Researcher: The target is RbsB, the periplasmic ribose-binding protein of Klebsiella pneumoniae: MVFVGSDERESGTLQMEALAKLANYKGNVAIMIGNLTDAGALQRTKDVEQVVAKYPAMKVVQKQPANYSRSEGMDLMQNWTGNGEAIDIVAANNDEMAIGAAMALEKSQKKLLIGGSTPPRTG

The starting binder is this nanobody, numbered sequentially rather than by an antibody scheme: QVQLQESGGGLVQAGGSLRLSCAASGRTFSIDTMGWFRQAPGKEREFVAAVSWSDGSTYNADSVKGRFTISRDNAKNTVSLQMNSLKPEDTAVYYCAARLKDYWALGGSAYWGQGTQVTVSS

Folding the sequences together gives this model.
């Protein structure tokens, strides 16, 4: 597992461009939405989708709310992995949901890029 | 389904040029982005360039910026890659890729060609 954060003050564009570069512009993207009634979360999600749309080997395969919650991010990631979803990149609107996703993968040997509000880290 | 067929690969001396083409056929009306990746032996497949089907915007990897130009021909459903100032490190199999729109708000499907070999001799 590789945890990669993003600054939550950045637009979804900057977050997703950093993740795309680390993923060598390929892979399946899952988006964790902060809150469906939050215009900022919706705009960041749209920004992520617009970046993914640039690159023919990337696609969004899941887009679900986790309500800025660490525990809901963990539950959502567990659901995705339990259903056998082919996910390579998780773009979360904030660090709490990204941390939750990382916690869900702690015992897994899967290699995923996970982005939140902390700048991306390699390796 | 969409089928992609690359052409234009070959052997060229360093400093030379090649033009690759990729023709799309099948259900091409939903293509939203096409582009090129390459893979050298023992390395991961890496992004080279992409073009948006709707507005023609182009995107290049840093390693080829200023040397490679991607373009599209809407009438022929073709994307081309003009490769100038070629270097031995550009030697690879070049793959065409396309992504189709997702009309239901989920991610679209990605399709790949079979690849065309480009070899740049010193």
């Amino acid at each position: 597992m590789v945890f990669v954060g993003s600054d939550e003050r950045e637009s979804g564009t900057l977050q997703m461009e950093a993740l795309a570069k680390l993923a060598n512009y390929k892979g399946n993207v899952a988006i964790m939405i902060g809150n469906l009634t939050d215009a900022g979360a919706l705009q960041r999600t749209k920004d992520v989708e617009q970046v993914v749309a640039k690159y023919p080997a990337m696609k969004v395969v899941q887009k679900q709310p986790a309500n800025y919650s660490r525990s809901e991010g963990m539950d959502l990631m567990q659901n995705w992995t339990g259903n056998g979803e082919a996910i390579d990149i998780v773009a979360a609107n904030n660090d709490e949901m990204a941390i939750g996703a990382a916690m869900a993968l702690e015992k897994s040997q899967k290699k995923l890029l996970i982005g939140g509000s902390t700048p991306p880290r390699t390796g | 389904q969409v089928q992609l067929q690359e052409s234009g690969g070959g052997l060229v001396q360093a400093g030379g040029s090649l033009r690759l083409s990729c023709a799309a056929s099948g259900r091409t009306f939903s293509i939203d982005t096409m582009g090129w990746f390459r893979q050298a032996p023992g390395k991961e497949r890496e992004f080279v360039a992409a073009v948006s089907w709707s507005d023609g915007s182009t995107y290049n990897a840093d390693s080829v910026k200023g040397r490679f130009t991607i373009s599209r021909d809407n009438a022929k459903n073709t994307v081309s890659l003009q490769m100038n100032s070629l270097k031995p490190e550009d030697t690879a199999v070049y793959y065409c890729a396309a992504r189709l729109k997702d009309y239901w708000a989920l991610g679209g499907s990605a399709y790949w060609g079979q690849g065309t070999q480009v070899t740049v001799s010193s």

Where do they meet?

Modeller: All structures and binding outcomes here are predictions, unsupported by affinity measurements. The site runs from a target helix (Val52, Ala53, Lys54) through a loop (Tyr55, Pro56, Ala57) into a strand (Met58, Lys59, Val60), beside another loop carrying Tyr25. The binder's Thr33, Phe37, Ala50, Ala97 and Arg99 surround Pro56. Each trial is compared with the template, the best design so far.

Researcher: The first trial changes the binder's threonine 33 to tyrosine, arginine 99 to isoleucine, alanine 105 to leucine and serine 109 to leucine. What happens?

Modeller: It ranks lower, with no reliable pose. In the template, Thr33 in CDR1 hydrogen-bonds to the target's Ala53 backbone, and Arg99 in CDR3 to the backbone of Val52, Ala53, Tyr55 and Met58. Ala105 and Ser109 make no lasting contact. Isoleucine cannot supply arginine's bonds, but the blame cannot be apportioned.

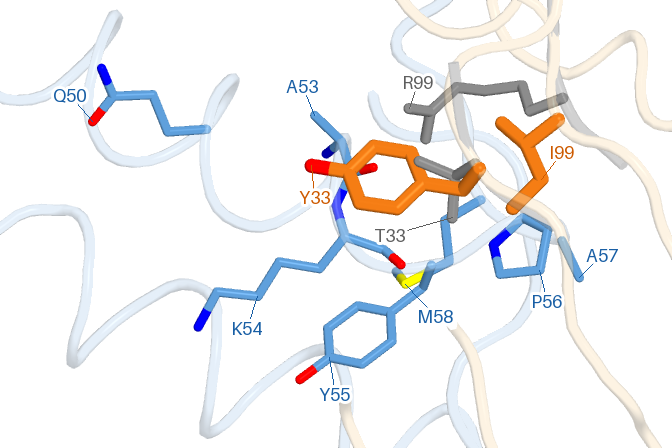
Arginine 99 to isoleucine and threonine 33 to tyrosine, overlaid on the template's pose, with old side chains gray, new ones orange and target residues, including Ala53 and Pro56, blue. Here and below, any dashes link polar atoms that lie close in one sampled model; the text follows the consensus of the predictions, so the two can differ.

Researcher: What about glycine 107 to methionine?

Modeller: Computed binding goes down, and the pose becomes uncertain. This CDR3 glycine only grazes the target's Lys59 and Val61, so lost contacts explain little.

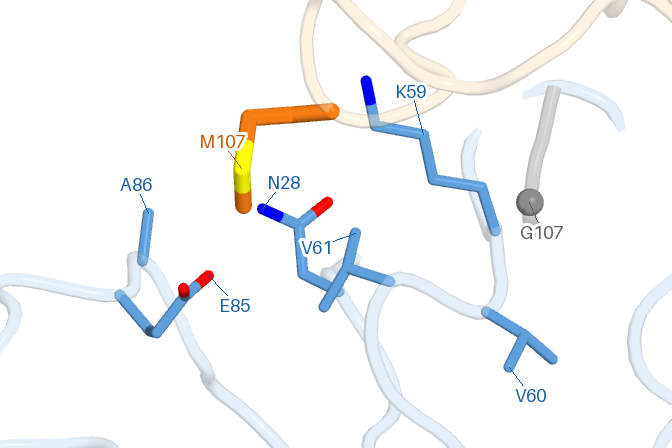
Glycine 107 to methionine, overlaid near target Lys59, Val60 and Val61.

Researcher: And threonine 33 to tyrosine alone?

Modeller: Predicted binding is weaker, with no dependable placement. Threonine fits against the target's Pro56 while bonding to Ala53; an aromatic ring is probably too bulky there.

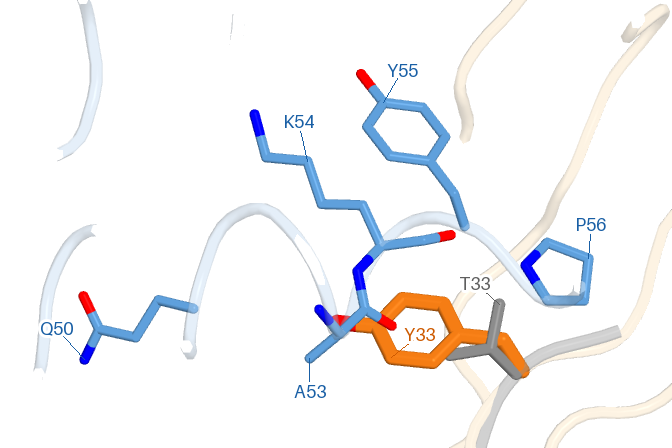
Threonine 33 to tyrosine, overlaid near target Ala53 and Pro56.

Researcher: Alanine 98 to leucine with arginine 99 to methionine?

Modeller: The pair is expected to hurt, and the binder finds no settled position. Ala98 only brushes the target's Pro56. Methionine is long and flexible like arginine but lacks its hydrogen-bond donors, a plausible cause, though leucine may contribute.

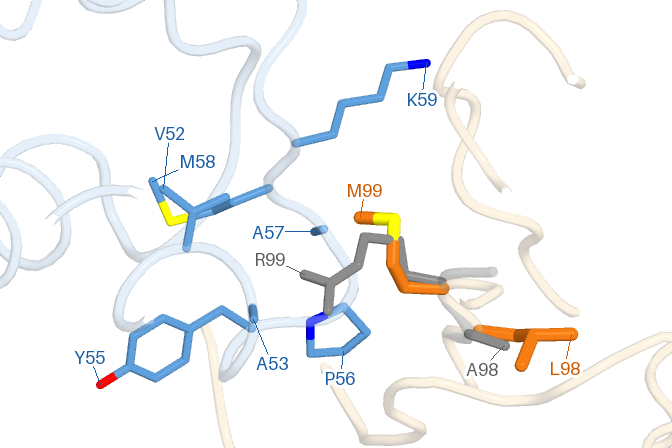
Arginine 99 to methionine and alanine 98 to leucine, overlaid near target Val52, Pro56 and Met58.

Researcher: How does tyrosine 59 to phenylalanine fare, in CDR2?

Modeller: It ranks higher and becomes the template. Either ring rests against the target's Lys54, so that contact needs no hydroxyl. The binder's framework Phe37 also gains contact with the target's Lys26, though why is unclear.

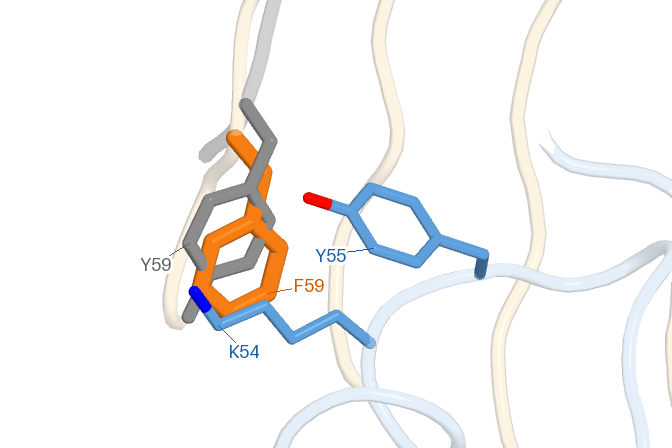
Tyrosine 59 to phenylalanine beside target Lys54 and Tyr55.

Researcher: And glycine 107 to methionine on this template?

Modeller: Computed binding goes down sharply, leaving no trustworthy pose. Gly107 has no stable target contact here, so the contacts offer no explanation. Glycine's flexibility may matter to this loop.

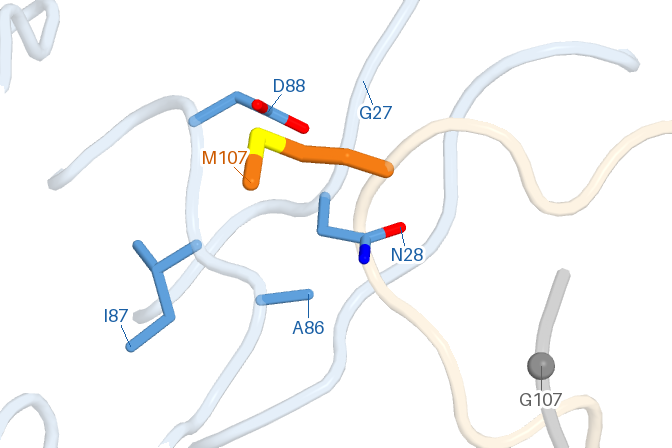
Glycine 107 to methionine, overlaid near target Gly27, Asn28 and Asp88.

Researcher: What of methionine 34 to tyrosine, arginine 99 to threonine, serine 109 to tyrosine and alanine 110 to leucine?

Modeller: The modelled interaction gets much weaker, and the pose is unresolved. In the template, Met34 skims the target's Pro56, Ala110 lies against Ala57 and Ser109 makes no regular contact. Threonine seems too short to replace Arg99's bonds, but the added bulk elsewhere could also matter.

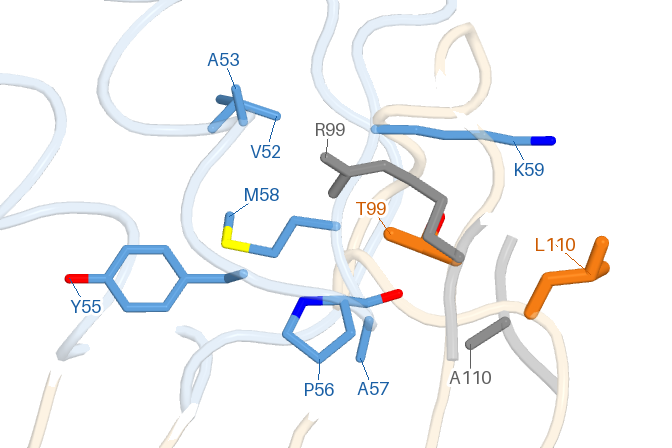
Arginine 99 to threonine and alanine 110 to leucine, overlaid near target Pro56, Ala57 and Met58.

Researcher: Arginine 99 to isoleucine by itself?

Modeller: It ranks far lower, without a convincing pose. This isolates Arg99. Its guanidinium group can donate hydrogen bonds to the backbone carbonyls exposed where the target's helix ends, and a hydrocarbon side chain cannot.

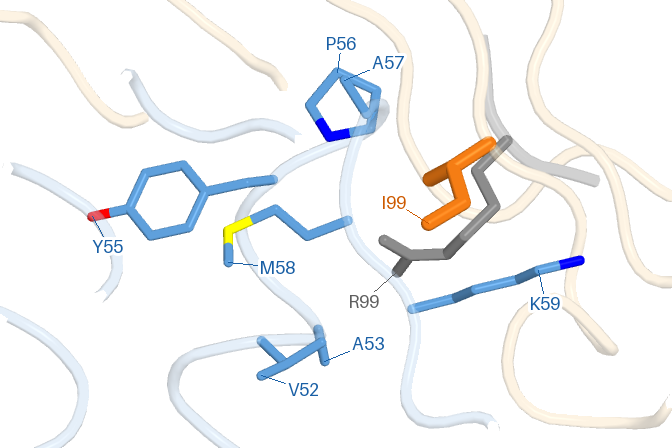
Arginine 99 to isoleucine, overlaid near target Val52, Ala53, Tyr55 and Met58.

Researcher: Alanine 50 to valine, alanine 97 to glycine, glycine 108 to arginine and alanine 110 to serine?

Modeller: Predicted binding is much weaker, and no clear pose emerges. The template's Ala50 and Ala97 touch the target's Pro56, Ala110 touches Ala57, and Gly108 grazes Lys59. Gly97 removes a packing methyl and Arg108 could repel Lys59, but neither effect is isolated.

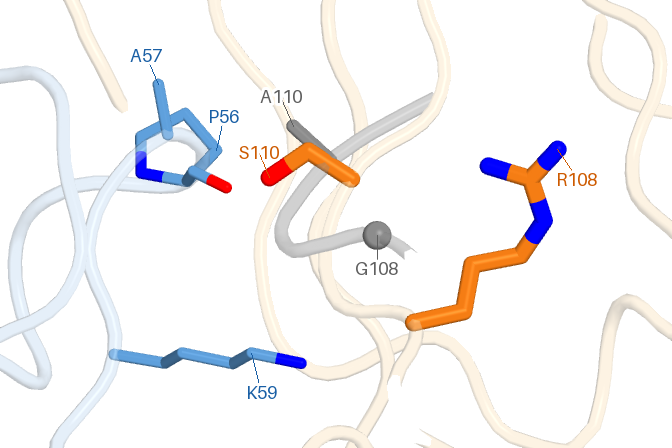
Alanine 110 to serine and glycine 108 to arginine, overlaid near target Pro56, Ala57 and Lys59.

Researcher: Glycine 108 to tyrosine?

Modeller: That is expected to hurt considerably, and the placement is again unreliable. Gly108 has little contact to lose, so the ring may crowd the target's Lys59 or disturb the shape of CDR3.

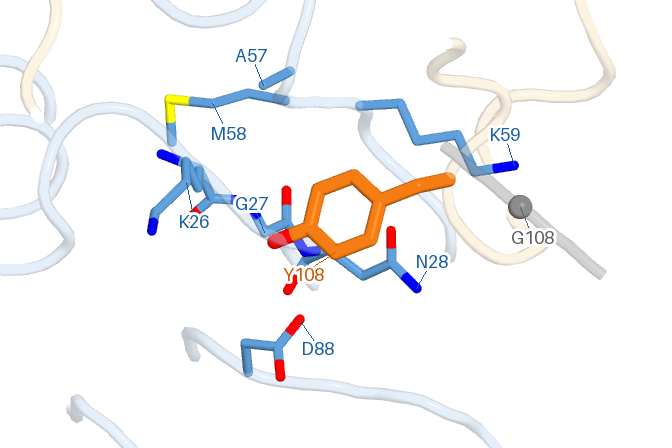
Glycine 108 to tyrosine, overlaid near target Ala57, Met58 and Lys59.

Researcher: Alanine 97 to isoleucine?

Modeller: The modelled interaction gets stronger, and this substitution is kept. Alanine reaches only the target's Pro56, whereas isoleucine also covers Ala57, probably filling spare hydrophobic space. Further along CDR3, Leu106 now meets the target's Val60.

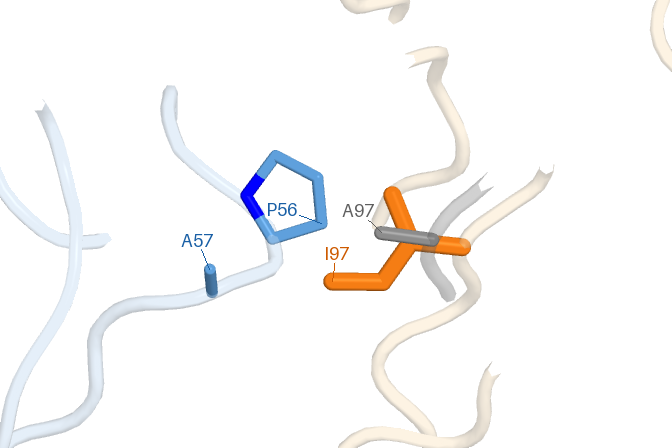
Alanine 97 to isoleucine beside target Pro56 and Ala57.

Researcher: Glycine 107 to methionine together with serine 109 to aspartate?

Modeller: Computed binding goes up, and both join the template. Gly107 had a backbone hydrogen bond with the target's Val60; Met107 instead lies across Val52, Ala53, Lys59 and Val60. Asp109 forms a salt bridge with Lys59, where serine made no lasting contact. Since Met107 alone ranked lower on earlier templates, Ile97, Asp109 or both may position the loop to accommodate it.

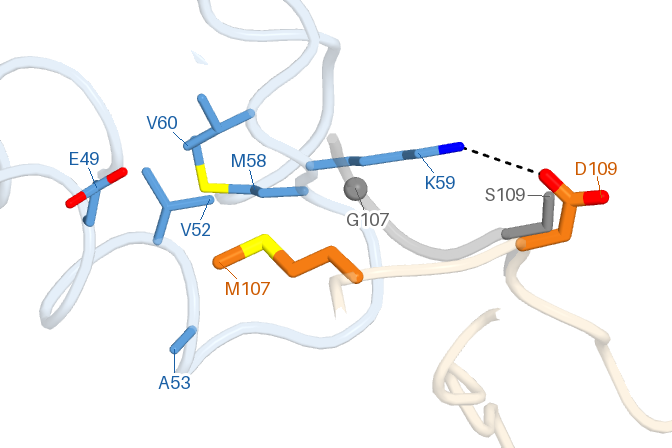
Glycine 107 to methionine and serine 109 to aspartate beside target Val52, Lys59 and Val60.

Researcher: Arginine 99 to histidine with alanine 110 to glycine?

Modeller: The variant ranks much lower and has no credible pose. Ala110 now only skims the target's Pro56, so losing Arg99 is the likelier cause. Histidine can donate hydrogen bonds but probably lacks the reach.

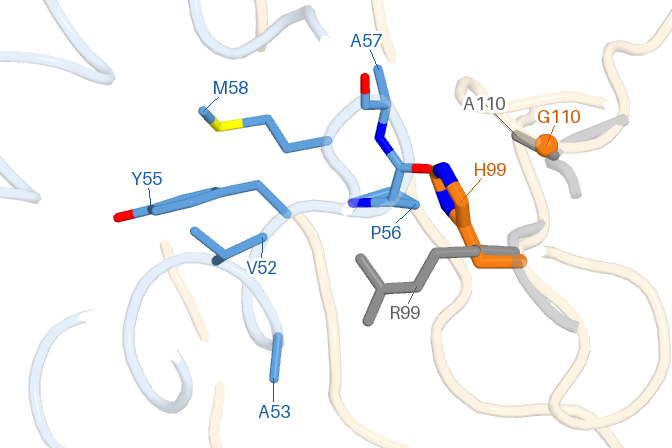
Arginine 99 to histidine and alanine 110 to glycine, overlaid near target Val52, Pro56 and Met58.

Researcher: Phenylalanine 59 back to tyrosine?

Modeller: Predicted binding is about the same, so the template stands. Both rings contact the target's Lys54, and phenylalanine's earlier advantage does not show in this background.

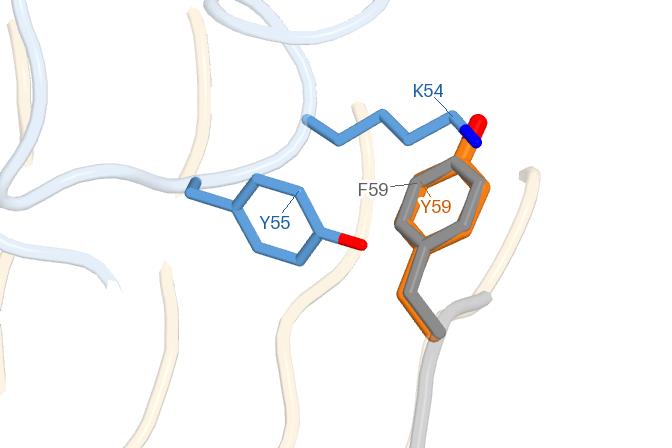
Phenylalanine 59 to tyrosine beside target Lys54 and Tyr55.

Researcher: Glycine 108 to aspartate?

Modeller: It ranks lower. Despite its charge, aspartate only brushes the target's Lys59, as glycine did. The binder's Phe47 gains a backbone hydrogen bond with Asn24, but Phe37 leaves Lys26, and both Arg99 and Met107 lose Val52. A side chain here seems to shift the loop.

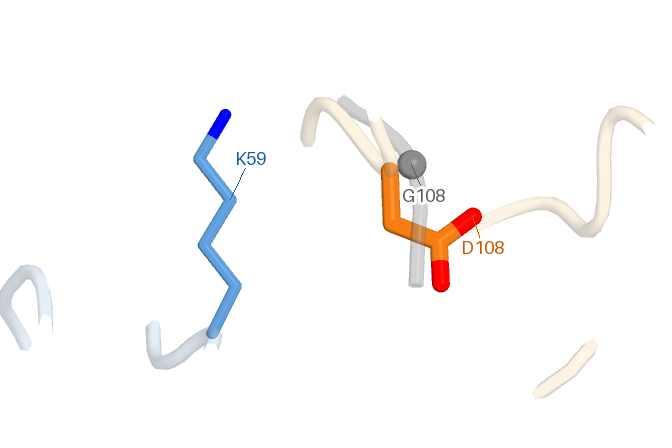
Glycine 108 to aspartate beside target Lys59.

Researcher: Threonine 33 to valine, alanine 50 to serine, phenylalanine 59 to tyrosine and tyrosine 103 to glutamate?

Modeller: Predicted binding is stronger, and all are carried forward. Val33, similar in size to threonine, stays against the target's Pro56 but gives up the Ala53 bond. Ser50 in CDR2 keeps its Pro56 contact and adds a hydrogen bond to the Lys54 backbone. Tyr59 still rests on Lys54, neither residue at 103 has a lasting contact, and Arg99 stops packing against Ala53 while keeping its bonds. Serine's bond may help, but no substitution can be credited alone.

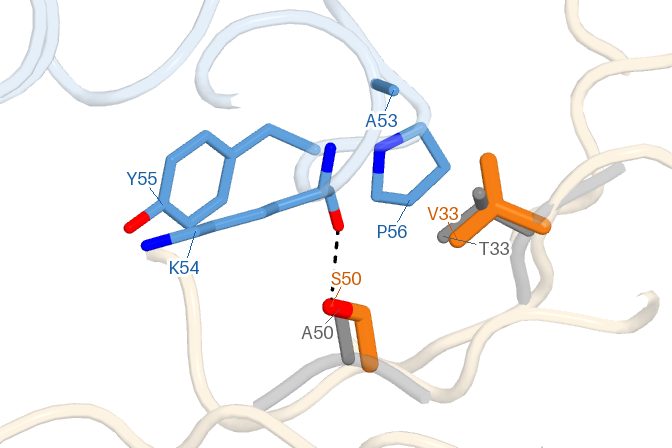
Threonine 33 to valine and alanine 50 to serine beside target Ala53, Lys54 and Pro56.

Researcher: Isoleucine 97 to valine with arginine 99 to lysine?

Modeller: The modelled interaction gets weaker. Val97 keeps the target's Pro56 but loses Ala57. Lys99 bonds to the Tyr55 and Met58 backbone, but not to Val52 or Ala53. Met107 also loses Val52, Ala53 and Lys59. Both substitutions are conservative, yet each gives up contacts, so either could be responsible.

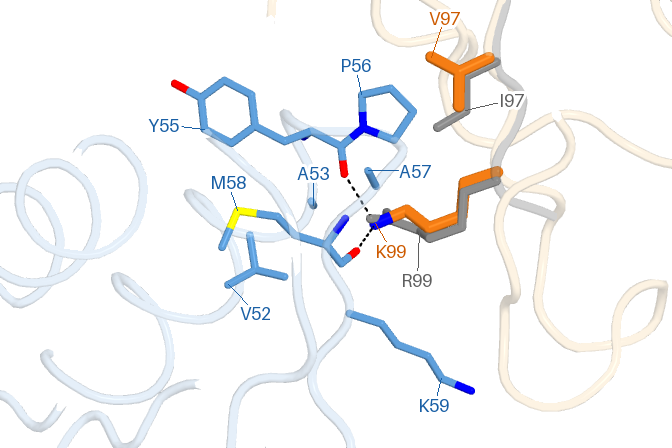
Arginine 99 to lysine and isoleucine 97 to valine beside target Val52, Pro56 and Ala57.

Researcher: Which design is best overall?

Modeller: The one carrying Val33, Ser50, Ile97, Glu103, Met107 and Asp109, with Tyr59 restored. It ranks far higher than the start, and its interface is predicted with confidence: QVQLQESGGGLVQAGGSLRLSCAASGRTFSIDVMGWFRQAPGKEREFVASVSWSDGSTYNADSVKGRFTISRDNAKNTVSLQMNSLKPEDTAVYYCIARLKDEWALMGDAYWGQGTQVTVSS

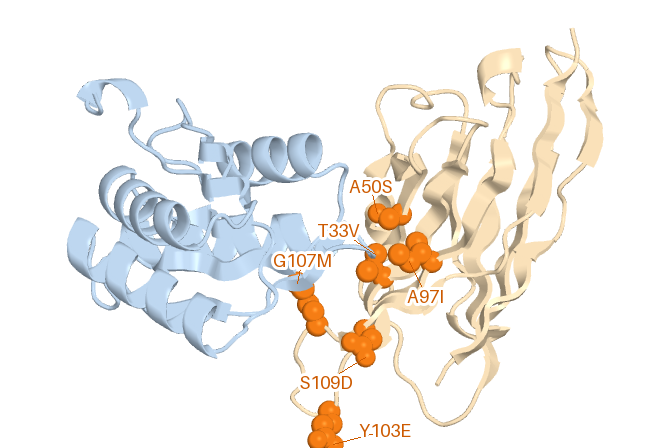
The final complex, with the target pale blue, the binder pale orange and side chains differing from the start as orange spheres.

Researcher: What does this target want from a binder?

Modeller: The predictions favor arginine at binder position 99, bonding to the target backbone from Val52 to Met58; every variant without it ranks lower. Around the target's Pro56, they favor isoleucine at 97, reaching Ala57, and compact residues at 33 and 50, with Ser50 also bonding to the Lys54 backbone. Either tyrosine or phenylalanine at 59 suits Lys54. The framework's Phe37 and Phe47 cover the target's Tyr25, and Glu44 bonds to Asn24, though none of these is varied.

Along the target's strand, they favor Met107 over Val52 and Val60 with Asp109 opposite Lys59, a pairing seen only alongside Ile97. They argue against Met107 without those partners, a bulky ring at 33, and replacing Gly108, even with a charge that complements Lys59.